Side-chain choices for a nanobody against a phage protein

A glutamate stood out on the helical face of this phage protein, a negative charge among nonpolar side chains and several arginines. The starting nanobody (VHH) met that face with all three CDR loops. The structures and binding effects below were computed, so take them as plausible estimates that were never measured.

Target: MILRRDSELIAAHLQMLRAMRGRSVSAGWYSTARYPDKAGGSVGIQVARIARLNEYGGTIDHPGGTRYIRDAIVRGRFVGVRFVRNDFPGETEVTKPHRITIPARPFMRYAWNLFSADRAAIQNRIAMRLARGQITPDQALAQIGLALEGYIARSIRTGPWVANSASTVRRKGFNRPLVDTAHMLQSISSRVT

Starting nanobody: EVQLVESGGGVVQPGGSLRLSCAASGFTFDIASMYWYRQAAGIERELIASIIGDEYTIYVDSVKGRFTISRDNSENTMYLQMNSLRAEDTGLYYCAARTAKSLRYYGGEPDYWGQGTLVTVSS

Computed backbone of the complex, before any changes:
Amino acid sequence: MILRRDSELIAAHLQMLRAMRGRSVSAGWYSTARYPDKAGGSVGIQVARIARLNEYGGTIDHPGGTRYIRDAIVRGRFVGVRFVRNDFPGETEVTKPHRITIPARPFMRYAWNLFSADRAAIQNRIAMRLARGQITPDQALAQIGLALEGYIARSIRTGPWVANSASTVRRKGFNRPLVDTAHMLQSISSRVT
Amino acid sequence: EVQLVESGGGVVQPGGSLRLSCAASGFTFDIASMYWYRQAAGIERELIASIIGDEYTIYVDSVKGRFTISRDNSENTMYLQMNSLRAEDTGLYYCAARTAKSLRYYGGEPDYWGQGTLVTVSS
């Protein structure tokens, strides 16, 4: 009884190893994923670049061009500078070139740690589907990719990350790509190569 | 053949609730990423909720706390529980999926779509 189950699982893993031979699965953001363009139709910032800056931290020279209201009033009170989307319908000002320091948020390494803890169970399920002829070798690798997308999303949503403060965003002029987690999550993808 | 069939749309008063269903077939459901999109008149289709991988849910801010996405892998069905409905929630609601059936894909875009189910929130 135990030997039969172990034997089937061993055969499934051997089939999975053959499917993976000379192949790799990756997940994240590829160069085609971009945040929405600024006014004037120019190409927006790549999501992968923002993800890399969040992962490792660093300093960037922001070119400016972020729209804001210099003397904003919110709920009847003067709040000073308020940053807005480039499609905002009212009058705005545009930030000048400036430098931004971004703390590290290693969400990709955290995602890998979460995946690694569950890896055996995930690979067992996929290998058994492959061994039972329910999926092809390429589909088995694609299912690993879909799982990795899920762990990246979980890491971004549930990780212990430092959010940019409102004063940091106001002062630095760098706001929408760092806090637009819906767009980043929406554009996670994976590939089999 | 992949199929996604939405149901449960209808007319409801503001503050009311609806539960949408999306019946799925033709792919390995339990590992697919599943999505709800909506389209109001004259506006581009927008993603509102997703399940990435087996159970990791993501919501846009406009529905967070009011809508709940869920899946039942034994029934190959995804749900959207919509509470505290508002007039701006009116629109056509689409089920969508990223599946292992497509071997090439870019971005996080779904590769299969349902026909949609209409939700109308009005007095």

Numbering is sequential along each chain and follows no antibody scheme. Mutations were always in the nanobody, and each mutant was built from and compared with the template, meaning the best design so far.

G53→V/I58→W scored below the starting template. In CDR2, G53 had grazed target L146 and G150, while I58 had rested on target L185. The mutant could not be placed reliably. Both mutations added bulk near the target's helices, so either might have caused crowding.

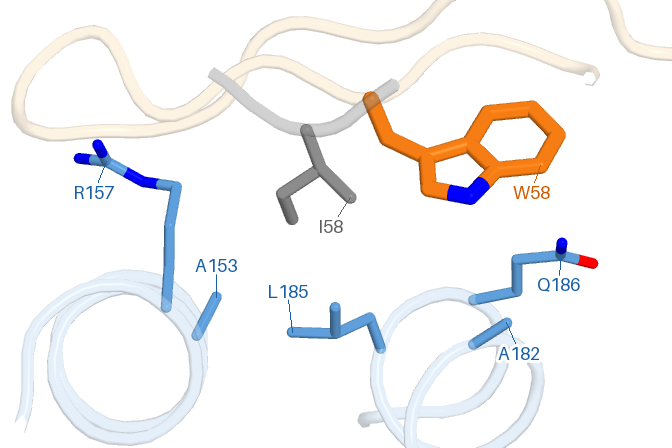
I58→W near target R157, L185 and Q186, with the old side chain gray, the new one orange and target residues blue. These views use one predicted model apiece and draw its polar contacts as dashes; the text follows the consensus of the predictions, so the two can differ.

With R98→W/Y106→M, predicted affinity fell. R98 in CDR3 had formed a salt bridge with the glutamate, target E149, and Y106 had leaned on target R191. No dependable pose emerged. Tryptophan cannot replace a positive charge, although the methionine may also have contributed.

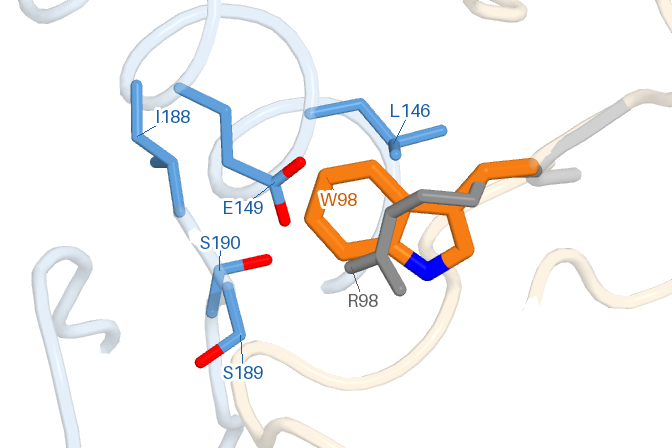
R98→W overlaid on the template's pose, beside target L146 and E149.

I52→T/Y105→W came out behind in the prediction. I52 in CDR2 had lain against target E149 and A153, and Y105 in CDR3 against target S190 on a strand. Threonine offered less nonpolar surface and tryptophan needed more room, but the mutant's placement was too uncertain to confirm either explanation.

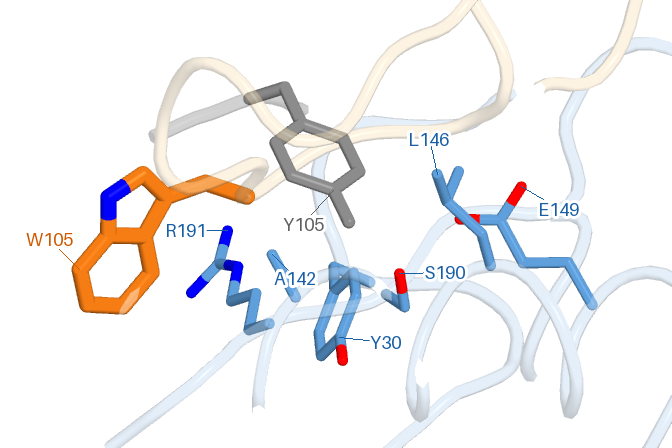
Y105→W overlaid on the template's pose, near target Y30, S190 and R191.

The modelled interaction got weaker with R98→Y/G108→S. The charge paired with target E149 was removed, and a side chain appeared where CDR3 glycine G108 had skimmed target residues 186 to 189. Either could have hurt, and there was no trustworthy pose to inspect.

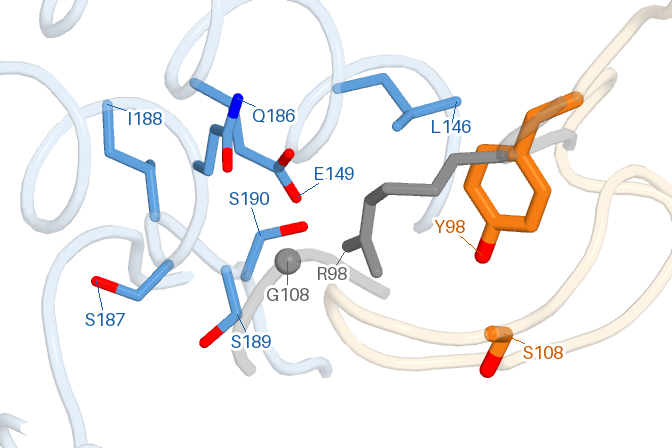
R98→Y/G108→S with target L146, E149 and Q186 through S190.

Y56→F/K101→F raised predicted affinity and became the template. In CDR2, F56 gave up the tyrosine's hydrogen bond to target R154 but lay against target R154, R157 and T158. In CDR3, K101 had hardly reached target Q139, whereas F101 covered both it and target I135. Burying more nonpolar surface plausibly helped, at either position or both.

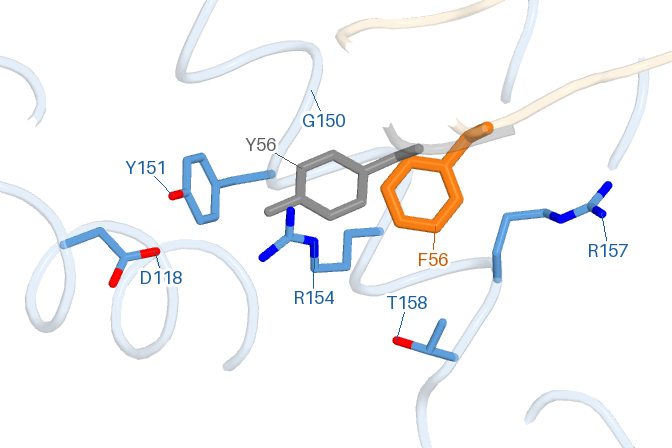
Y56→F among target R154, R157 and T158.

F56→Y/R98→L scored far below that template. It restored the hydroxyl on the ring facing target R154, R157 and T158, and removed the salt bridge to target E149. No clear binding geometry remained. Since the starting design had held a pose with Y56, the lost charge seemed the likelier cause.

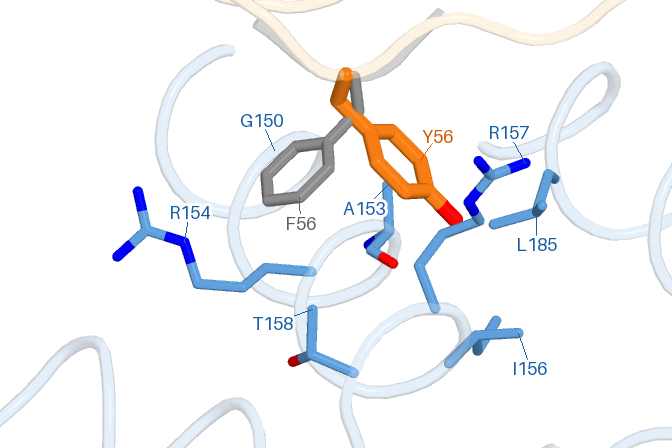
F56→Y superimposed on the template's pose, near target R154, R157 and T158.

D54→G/F56→A came out ahead in the prediction, and both mutations were kept. Position 54 had no lasting target contact before or after. A56 sat on target A153 and R154, giving up the ring's reach to R157 and T158. Nearby, nanobody I52 gained contact with target E149 and nanobody E55 with target G150, while I58 left target Q186. A smaller, more flexible CDR2 may have settled better against the helix.

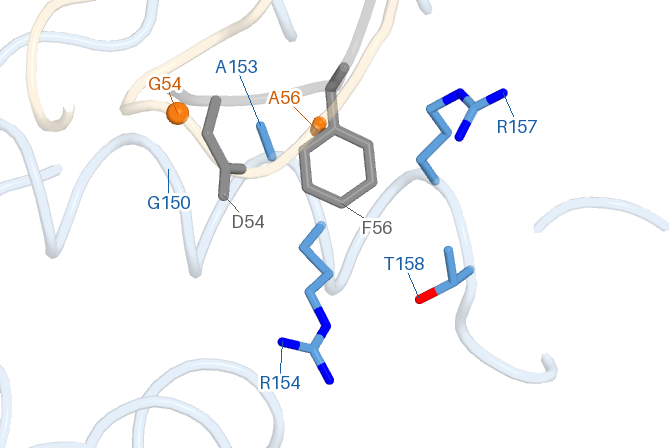
D54→G/F56→A beside target G150, A153, R154 and R157.

R98→K/Y105→F scored about level with the template and was not carried forward. Lysine preserved both the contact with target L146 and the salt bridge to target E149, and added a hydrogen bond to the backbone of target I188. The ring at 105 moved from target R191 to A142, S190 and V192. This suggested that either positive side chain could serve at 98.

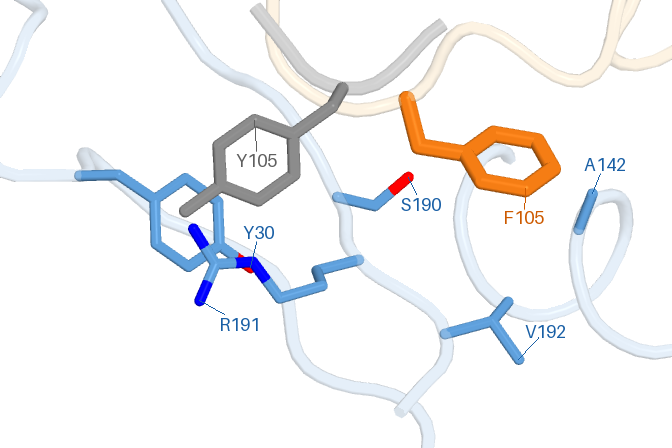
Y105→F with target A142, S190, R191 and V192.

Predicted affinity fell sharply for E55→Y/Y105→F. E55 in CDR2 had touched target G150 and Y151 and formed a salt bridge with target R154, while Y105 had rested on target R191. The mutant found no convincing pose. Because F105 had been tolerated alongside K98, suspicion fell mainly on trading the acid at 55 for a neutral ring.

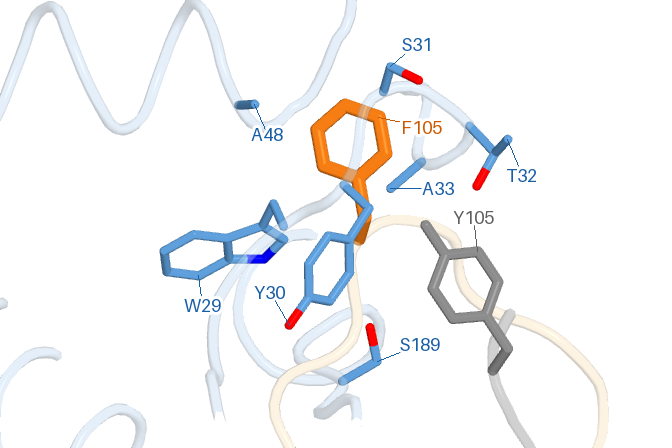
Y105→F laid over the template's pose, with target W29, Y30 and S189.

D30→E/R98→H came out far behind in the prediction. Both positions had made salt bridges, D30 in CDR1 with target R129 and R98 with target E149, and the new arrangement was unresolved. Glutamate retained the charge with a longer reach, whereas histidine, shorter than arginine and mostly neutral, was probably a poor partner for E149.

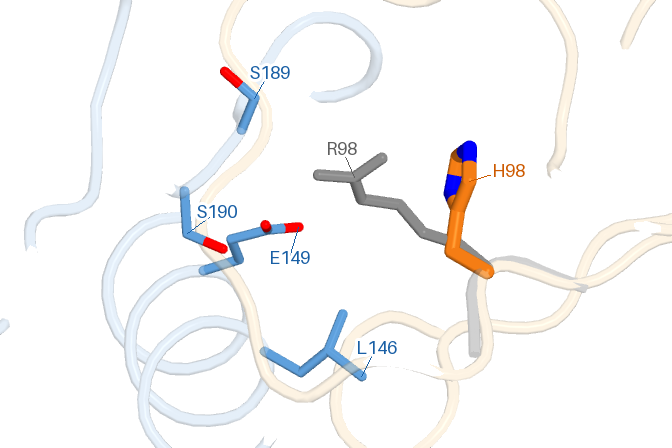
R98→H laid over the template's pose, near target L146 and E149.

A56→Y/I58→L weakened the modelled interaction. Y56 exchanged alanine's contact with target A153 for G150 and hydrogen-bonded to target R154, while L58 kept target L185 and added R157. However, nanobody E55 lost its contact with G150 and its salt bridge to R154. The tyrosine may have displaced its neighbor, making the new hydrogen bond a poor trade.

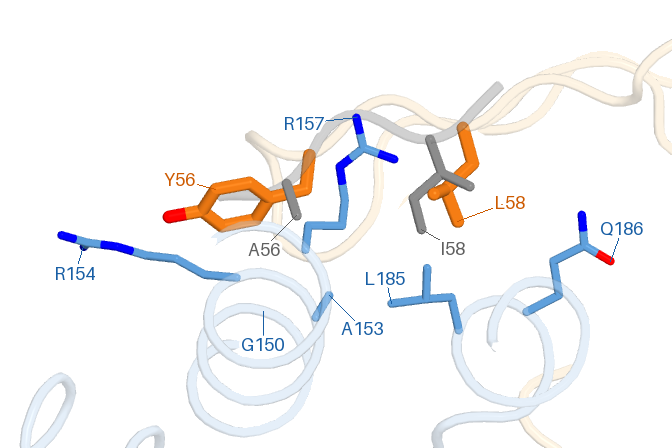
A56→Y/I58→L facing target G150, R154, R157 and L185.

S50→R/F101→Y scored above the template and replaced it. S50 in CDR2 had made no consistent contact, but the longer arginine hydrogen-bonded to target Q186, including its backbone. Y101 stayed on target I135, hydrogen-bonded to target R129 and made a backbone hydrogen bond with target Q139. Nanobody I52 and I58 gained contact with target L185 and Q186, respectively. In CDR1, T28 lost its packing against R129 and its hydrogen bond to target Q143, and D30 lost its salt bridge to R129. The gains apparently outweighed these losses, though neither mutation could be credited alone.

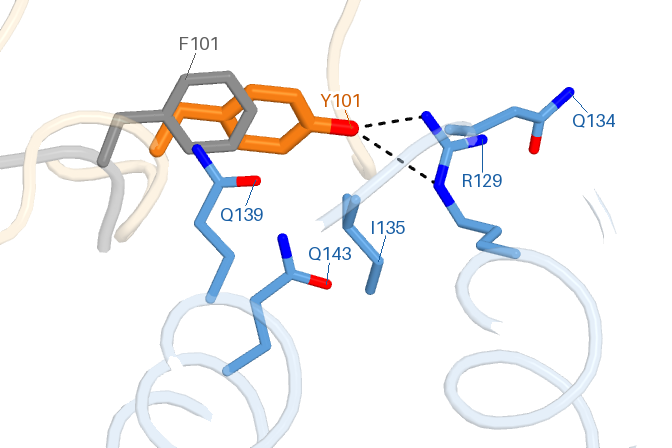
F101→Y between target R129, I135 and Q139.

With T99→A/G108→Y, the modelled interaction became much weaker. T99 in CDR3 had only brushed target Q143 and L146, and alanine brushed just L146. Y108 pressed onto target Q186 and S187, where glycine had merely skirted the I188 and S189 loop. Nanobody R50 lost a hydrogen bond to Q186, and Y101 lost target R129 and I135. The new ring may have crowded R50, and recovered CDR1 contacts did not compensate.

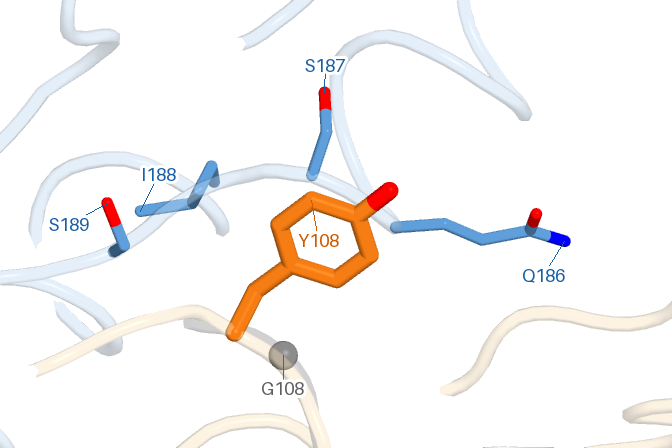
G108→Y alongside target Q186, S187, I188 and S189.

A56→W/R98→I brought a large fall in predicted affinity. A56 had fitted against target A153 and R157, and R98 had engaged target L146 and E149. The mutant had no reliable orientation, with both the bulk at 56 and the missing charge at 98 as reasonable suspects.

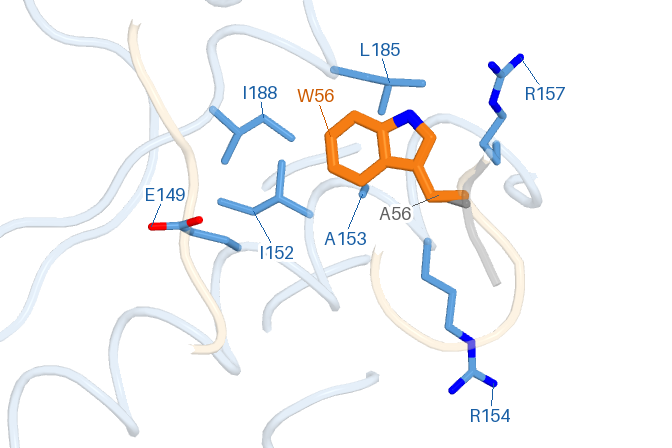
A56→W superimposed on the template's pose, near target A153, R154 and R157.

T28→S/I58→T scored far below the template. S28 in CDR1 turned faint contacts with target R129 and Q143 into hydrogen bonds, and nanobody D30 regained its salt bridge to R129. T58 kept target L185 but lost Q186. Meanwhile, nanobody R50 lost a hydrogen bond to Q186, Y101 lost its bond to R129, and I31 left target L146. Perhaps CDR1 competed with Y101 for R129, or the smaller, more polar T58 supported CDR2 less well.

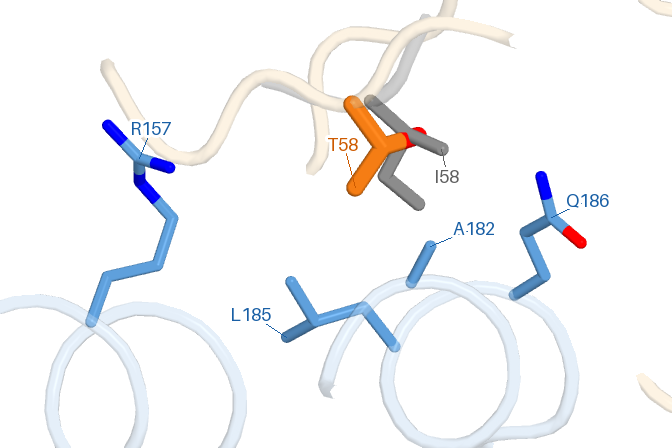
I58→T next to target R157, A182, L185 and Q186.

The best design overall carried S50→R/D54→G/Y56→A/K101→Y. It came out far ahead of the start in the prediction, with moderate confidence in its interface.

Final nanobody: EVQLVESGGGVVQPGGSLRLSCAASGFTFDIASMYWYRQAAGIERELIARIIGGEATIYVDSVKGRFTISRDNSENTMYLQMNSLRAEDTGLYYCAARTAYSLRYYGGEPDYWGQGTLVTVSS

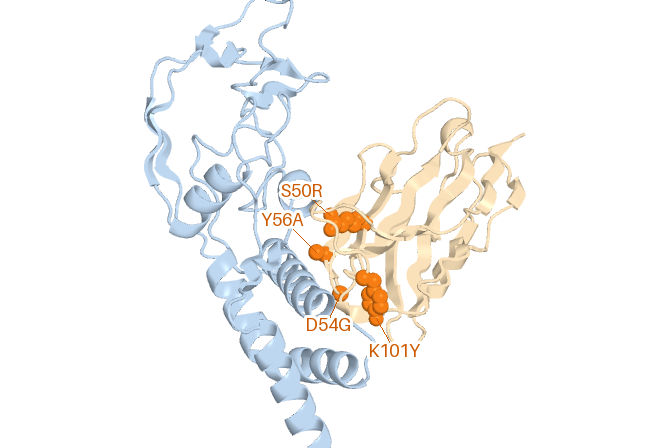
The final complex, with the target pale blue, the nanobody pale orange and side chains that differ from the start as orange spheres.

For this target, the predictions favored a long, positive side chain at nanobody position 98, opposite target E149. Arginine and lysine both served, while every mutant with another residue there lost its pose, albeit always alongside a second mutation. Elsewhere in CDR3, they favored an aromatic ring at 101 against target I135, with tyrosine also reaching target R129. Nanobody I31, A100 and L103 supplied further packing but were never varied.

In CDR2, the favored combination was arginine at 50 for target Q186, an acid at 55 for target R154, small residues at 54 and 56, and isoleucines at 52 and 58 over target A153 and L185. The predictions argued against removing the charges at 55 and 98, adding bulk at 53, 56 or 108, and gaining CDR1 contacts at the expense of those made by R50 and Y101. Since all mutations came in pairs, these preferences for single positions remained inferences.